Nanobody variants against 50S ribosomal protein L30

The starting design is a 126-residue nanobody modelled against 50S ribosomal protein L30 from Gemmatimonadota, with CDR2 resting on the target's helices and CDR3 running along one of its strands.

Target sequence: MPAAGKGKLRIKQVRSGSGHPQRMRRTLEALGLKHHQDEVVHADHPALRGMLQQVRHLVEVTPATGSEGEDKKPRGKKADAKS

Starting design: QVQLVESGGGLVQAGGSLRLSCAASGRTDSIDIMGWYRQAPGKQRELVAAIATNGNTLYGDFVKGRFTISRGNAKNTVYLQMNSLSVEDTAVYYCAASVFVNLRGRGRRFSADLYWGQGTQVTVSS

Folding the sequences together gives this model.
């Protein structure tokens, strides 16, 4: 699982955790992944990469784009127009 | 969004022990990995130890079994027990916490990020 920049990584669970050791399933859950196709964004750092190695066959890692959950107000856009 | 407060640093004799603590506050329920890094003058910041919510741990190669990371029952505090310290362990030690964003569920309204404490000095005298 390559290859990240120094920013943030998008991590997608591409295989189910079912039938795999409990420690792998727990590592997925600790990364915020519970189900096949779940996606999360994490900051890239050495501890994250070490955890990803534990589940490398269950996830796909790509550089994150500007579509991650930034600190925006998704429900306040219409009400927030005057602020 | 997440504040980290380190404590436990100080001066210790070589061969001695020290226990660092890091308490997270704020929106801590999205923290998935906490850990300790260190930086000595003129060197790059390096991983000392990290712990995931499932209890899995990682250690830097230089630790060689001398340090143990653990977390408190509330999961927003981590500890670093440092034994058999040597002068080479002298550095500023930083707590770090990783926060994720779930792209499907949006359980939290923060950016994915890595948060750092202010650092605590550990000085090992011979």
């Amino acid at each position: 699982m390559p290859a990240a920049g120094k920013g943030k990584l998008r991590i997608k669970q591409v295989r189910s955790g079912s039938g795999h050791p409990q420690r792998m399933r727990r590592t997925l859950e600790a990364l915020g992944l519970k189900h096949h196709q779940d996606e999360v964004v994490h900051a890239d750092h050495p501890a994250l990469r070490g955890m990803l190695q534990q589940v490398r066959h269950l996830v796909e890692v790509t550089p994150a784009t500007g579509s991650e959950g930034e600190d925006k107000k998704p429900r306040g856009k219409k009400a927030d127009a005057k602020s | 969004q997440v504040q980290l407060v380190e404590s436990g640093g100080g001066l210790v004799q070589a061969g001695g022990s020290l226990r660092l603590s890091c308490a997270a506050s704020g929106r801590t329920d999205s923290i998935d990995i906490m850990g300790w890094y260190r930086q000595a003058p003129g060197k790059q910041r390096e991983l000392v130890a990290a712990i995931a919510t499932n209890g899995n741990t990682l250690y830097g190669d230089f630790v060689k079994g001398r340090f143990t990371i653990s977390r408190g029952n509330a999961k927003n505090t981590v500890y670093l027990q440092m034994n058999s310290l040597s002068v080479e362990d002298t550095a500023v030690y930083y707590c770090a916490a990783s926060v994720f964003v779930n792209l499907r569920g949006r359980g939290r309204r923060f950016s994915a990020d890595l948060y750092w404490g202010q650092g605590t000095q550990v000085t090992v005298s011979s």

Numbering is sequential along each chain and follows no antibody scheme. In CDR3, binder Val101 and Leu103 form backbone hydrogen bonds with target Val41 and Glu39, respectively. In CDR2, binder Asn54 and Asn56 hydrogen-bond to target Thr27, while binder Ile33, Tyr37, Leu47 and Leu58 cover the target helix around Pro46, Ala47 and Met51. All structures and binding effects described here are computed, and none is measured.

1. The first round tests Ile51Leu + Ala52Val in CDR2, where Ile51 grazes target Met51 and Ala52 packs against it. The variant underperforms the starting design in silico and is set aside. It cannot be placed reliably on the target, so contacts offer no explanation, although a branched valine may crowd the helix.

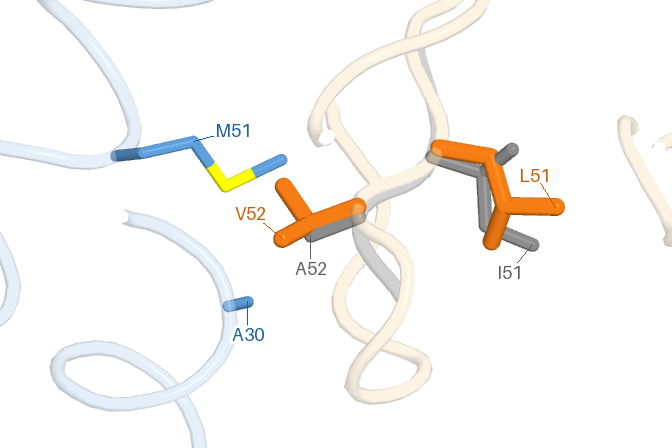
Ile51Leu + Ala52Val laid onto the earlier pose near target Ala30 and Met51, with old side chains gray, new ones orange and target residues blue. The close-ups each come from a single predicted structure, whose polar contacts are dashed; the discussion ignores those that don't recur across predictions.

2. Ala50Gly + Asn56Leu alters two CDR2 residues: Ala50 lightly touches target Ala47, and Asn56 hydrogen-bonds to target Thr27 and Gln54. The pair is expected to enhance affinity greatly and becomes the best design so far. Leu56 packs against target Thr27, Ala30 and Met51, Gly50 has no stable contact, and binder Asn54 gains a hydrogen bond to target Glu29. Covering this largely nonpolar patch probably repays the lost hydrogen bonds, though neither mutation is tested alone.

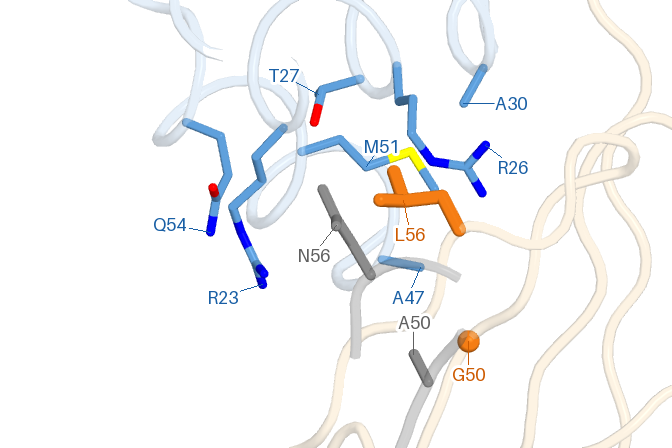
Ala50Gly + Asn56Leu with target Thr27, Ala30, Ala47, Met51 and Gln54.

3. Phe110His + Ala112Lys changes CDR3, where Phe110 brushes target Gly69 and Ala112 sits against target Val41 and His42, its backbone hydrogen-bonded to Lys8. The calculation strongly disfavors the variant, and it is dropped. The pose shifts, leaving His110 only marginally touching target Val41 and Lys112 grazing target Lys8. A long, positive side chain may fit poorly in the alanine's place, near another lysine.

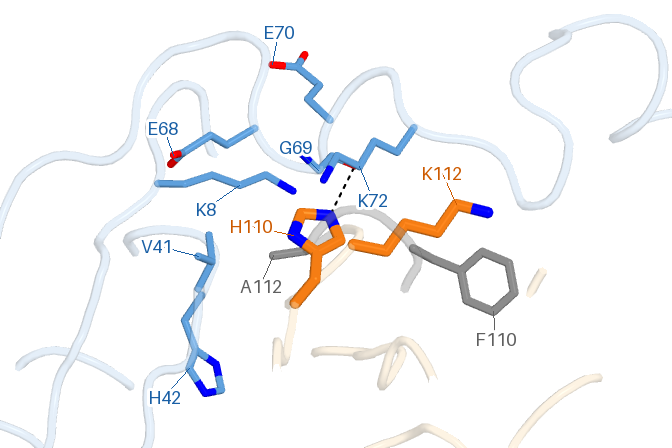
Phe110His + Ala112Lys with target Lys8, Val41, His42 and Gly69.

4. Ser98Thr + Ser111Tyr replaces two lightly engaged CDR3 serines, the first near target His42 and His45, the second near target Lys8, Glu68 and Gly69. This variant underperforms by a wide margin in silico and is not kept. Thr98 meets target His45, and Tyr111 lies against target Val41, Glu68 and Gly69. The binder moves, and its residues 110 and 112 form new backbone bonds to the target strand while Ala52 and Phe100 lose contacts. The added bulk may force a less suitable arrangement.

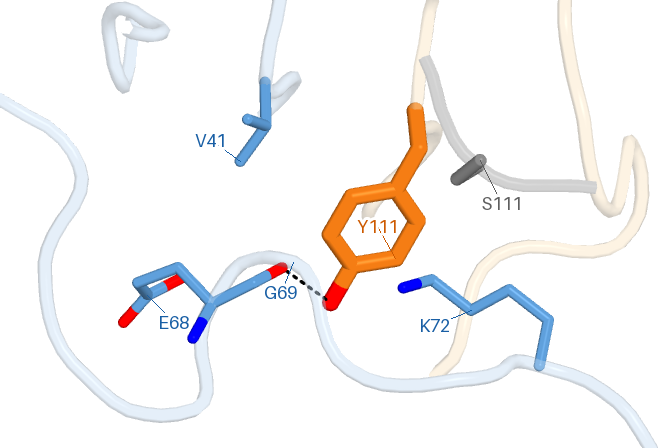
Ser111Tyr with target Val41, Glu68 and Gly69, the old binder laid onto the new pose.

5. Ala52Ser + Asn54Ser returns to CDR2. Both original residues touch target Ala30, and Asn54 also hydrogen-bonds to target Arg26 and Glu29. The pair is expected to reduce affinity and is discarded. Ser52 still meets Ala30, but Ser54 keeps only its backbone bond to Arg26. Serine is probably too short to reproduce the bonds of the asparagine amide.

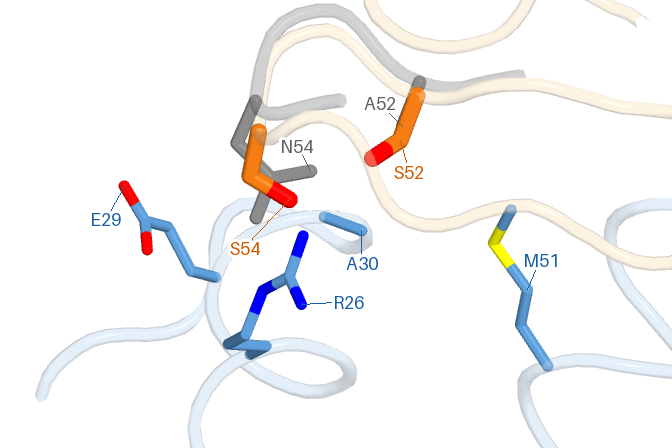
Ala52Ser + Asn54Ser with target Arg26, Glu29 and Ala30.

6. In Phe100Tyr + Arg104Leu, the CDR3 phenylalanine being replaced rests on target Leu31, Gly32, Val40 and His42, and the arginine forms a salt bridge with target Asp38. The variant is disfavored by the calculation and is not retained. Neither new residue holds a stable contact, so lost packing, lost charge pairing or both could be responsible.

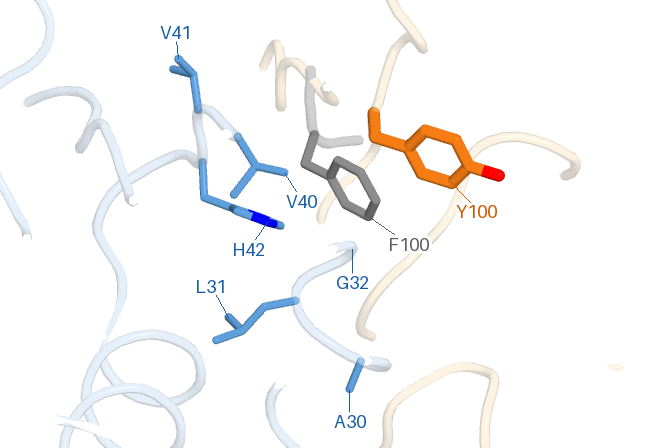
Phe100Tyr with target Leu31, Gly32, Val40 and His42.

7. Asn102Ser + Asp113Arg involves CDR3 residues that respectively pack against target Val40 and skim target Ala43. It is expected to reduce affinity sharply, so the round 2 design stays. Ser102 only brushes target Glu39 and Val40, Arg113 remains marginal, and binder Ala112 loses its backbone bond to target Lys8. Reversing a negative charge near that lysine may contribute, as may the thinner packing at position 102.

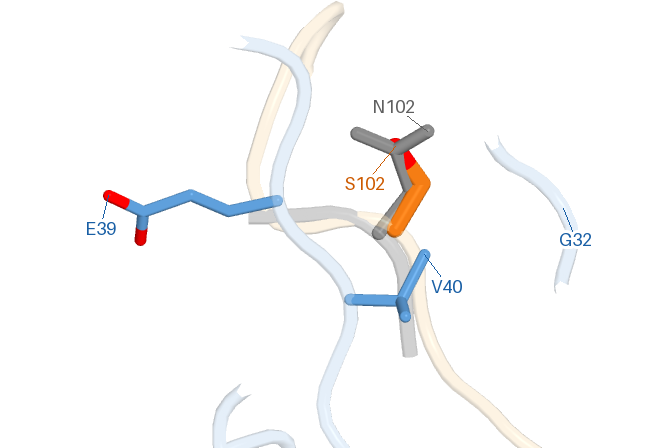
Asn102Ser with target Gly32, Glu39 and Val40.

8. The next round tests Val101Ile + Ser111Asn in CDR3. Val101 pairs its backbone with target Val41, and Ser111 lies loosely by target Lys8, Glu68 and Gly69. The variant underperforms in silico and is set aside. Ile101 keeps the backbone bond and adds packing against target Val41 and Gly69, while Asn111 meets target Glu70 and bonds to the Asp71 backbone. Although binder Phe100 loses target Leu31, the contacts do not readily explain the result.

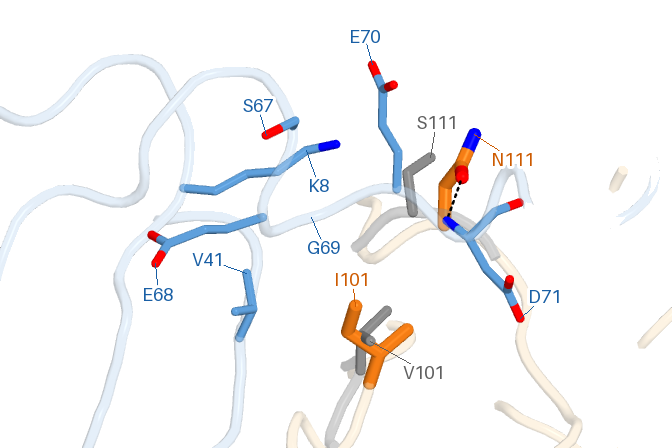
Val101Ile + Ser111Asn with target Val41, Gly69, Glu70 and Asp71.

9. Gly55Phe + Leu103Asn spans CDR2 and CDR3. Gly55 grazes target Arg26, whereas Leu103 lies across target Arg10, Glu39 and Val41 and bonds to the Glu39 backbone. The calculation disfavors the pair, which is dropped. Phe55 still only grazes Arg26, Asn103 has no lasting contact, and the pose shifts so that binder Arg108 and Phe110 pair with the target strand. The leucine may help hold CDR3 in its original register.

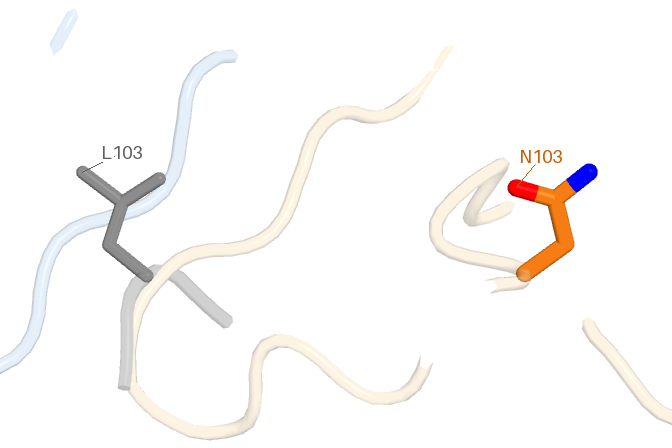
Leu103Asn, the old binder laid onto the new pose, with no target residue close enough to be drawn.

10. Asp32Lys + Val99Thr changes a CDR1 and a CDR3 residue, neither in stable contact with the target in the best design so far. The variant outperforms that design in silico, and both mutations are carried forward. Lys32 packs against target Ala30 and His42, and Thr99 lightly touches target Val41, His42 and Ala43. Elsewhere, binder Arg27 gains a salt bridge with target Asp71. Lysine's reach and charge may suit a surface that includes target Glu29, but its effect cannot be separated from the threonine's.

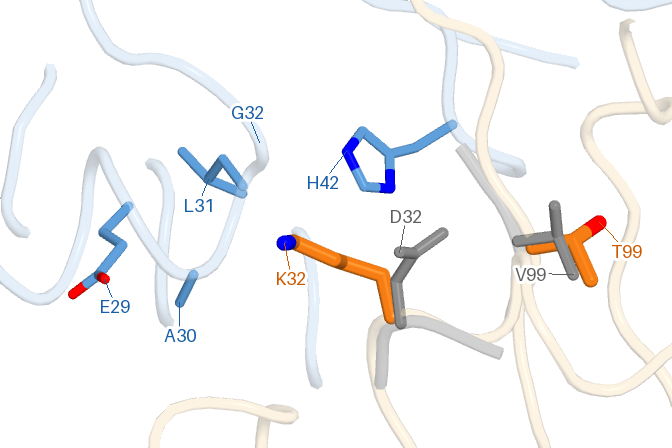
Asp32Lys + Val99Thr with target Glu29, Ala30 and His42, the old binder laid onto the new pose.

11. Ala52Glu + Arg109Glu places glutamates in CDR2 and CDR3, where Ala52 rests on target Ala30 and Arg109 just reaches target Asp71. Strongly disfavored by the calculation, the variant is discarded. No reliable pose emerges. Plausible causes are a large charged group in a tight space at position 52 and repulsion between Glu109 and the target's acidic loop.

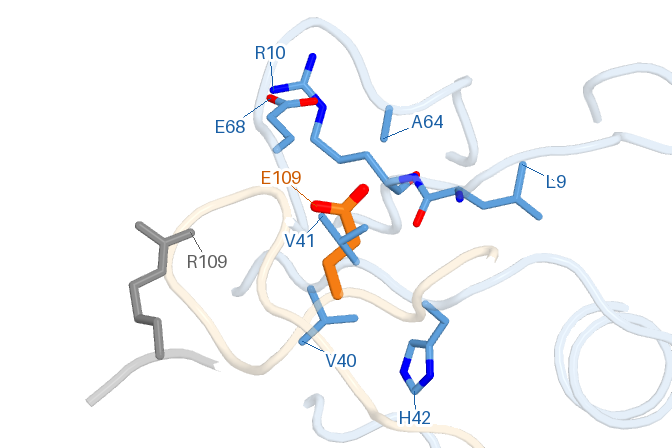
Arg109Glu laid onto the earlier pose, with target Arg10, Val40, Val41 and Glu68.

12. Thr99Tyr + Val101Leu enlarges two CDR3 residues. Thr99 skims target Val41, His42 and Ala43, and Val101 bonds to the Val41 backbone and touches target Gly69. The pair is expected to reduce affinity substantially and is not kept. Tyr99 adds no firm contact, Leu101 keeps the backbone bond but loses Gly69, and binder Lys32 and Arg27 lose their packing and salt bridge, respectively. Extra bulk here may displace CDR1.

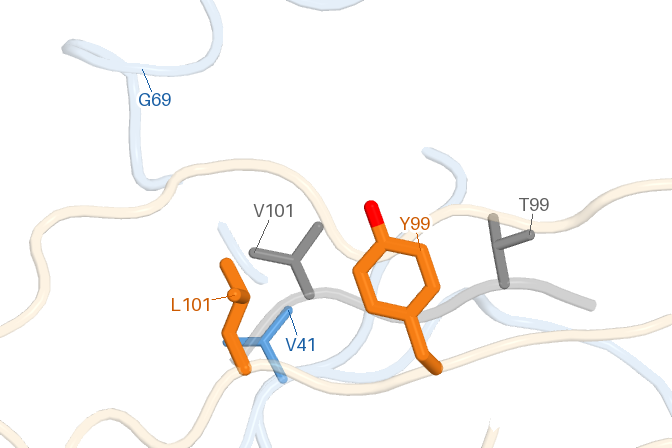
Thr99Tyr + Val101Leu with target Val41 and Gly69.

13. Gly50Ala + Phe100Val restores the starting CDR2 alanine at a position without stable contact and replaces the CDR3 ring that lies on target Gly32, Val40 and His42. The calculation favors this variant, making it the best design so far. Ala50 grazes target Ala47, and Val100 retains Val40 and His42, while binder Leu58 loses target Met51. The contacts do not account for the gain. Valine's preference for extended backbones may help, as may the lower flexibility of alanine relative to glycine.

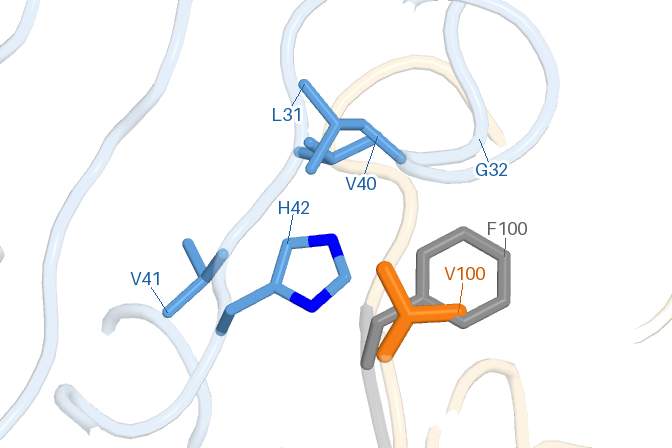
Phe100Val with target Gly32, Val40 and His42.

14. Ile33Val + Phe110Tyr makes two conservative changes. Ile33 in CDR1 packs against target Met51, and Phe110 in CDR3 brushes target Glu70 and Asp71. In silico the variant underperforms, and it is set aside. Val33 still meets Met51, Tyr110 stays peripheral, and binder Ser111 loses target Glu70. Looser packing at either site is possible, but these small differences leave the cause uncertain.

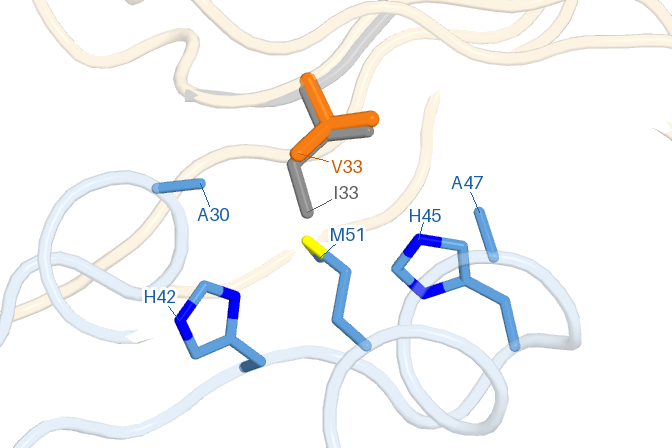
Ile33Val with target Ala30, Ala47 and Met51.

15. Ser98Arg + Arg108Gln moves a positive charge within CDR3. Ser98 lightly touches target His42 and His45, and Arg108 forms a salt bridge with target Asp71. The mutations are expected to reduce affinity greatly and are dropped. With no dependable pose, new contacts cannot be assigned. Arginine may be too large at position 98, and glutamine cannot supply the salt bridge.

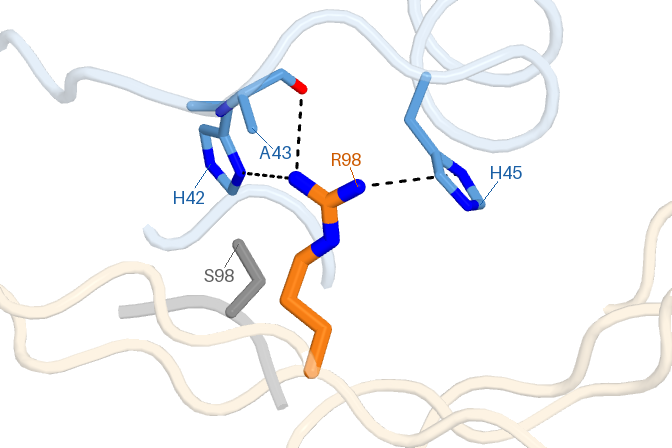
Ser98Arg with target His42, Ala43 and His45.

16. Leu56Trp + Arg108Asp replaces the CDR2 leucine on target Thr27, Ala30 and Met51 and the CDR3 arginine paired with target Asp71. The variant underperforms markedly in silico and is not retained. Trp56 keeps those packing partners and adds hydrogen bonds to target Thr27 and Gln54, but Asp108 has no stable contact. Binder Leu58 also loses target Ala47, and binder Ser111 loses Asp71. Repulsion from the acidic loop is a likely factor, though crowding by tryptophan cannot be excluded.

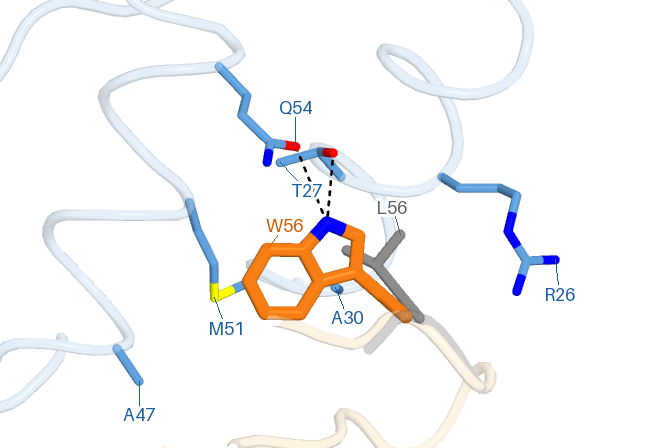
Leu56Trp with target Thr27, Ala30, Met51 and Gln54.

The best design overall comes from round 13 and carries Asp32Lys + Asn56Leu + Val99Thr + Phe100Val. It far outperforms the starting design in silico, and its interface is predicted with confidence.

Final design: QVQLVESGGGLVQAGGSLRLSCAASGRTDSIKIMGWYRQAPGKQRELVAAIATNGLTLYGDFVKGRFTISRGNAKNTVYLQMNSLSVEDTAVYYCAASTVVNLRGRGRRFSADLYWGQGTQVTVSS

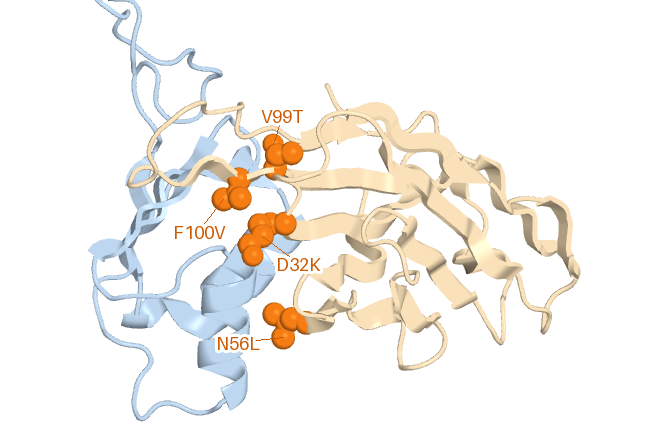
The final complex, with the target pale blue, the binder pale orange and side chains that differ from the start as orange spheres.

On the target's helices, the predictions favor mostly nonpolar coverage: binder Leu56 over Thr27, Ala30 and Met51, binder Ile33 on Met51, and binder Tyr37, Leu47 and Leu58 around Pro46 and Ala47. They also favor a small alanine at binder position 52, an asparagine at 54 bonding to target Arg26 and Glu29, and a lysine at 32 reaching the Glu29 backbone.

Along the target strand, the predictions favor backbone pairing through binder Val101 and Leu103, with a compact valine at 100, asparagine at 102 and small side chains at 98, 99, 111 and 112. Complementary charges flank this region, binder Arg108 pairing with target Asp71 and binder Asp113 with target Lys8.

The calculations argue against added bulk at the small positions, a polar replacement for binder Leu103, acidic residues facing the target loop around Asp71, and positive residues near target Lys8. Because mutations are tested in pairs, each single-position preference remains an inference.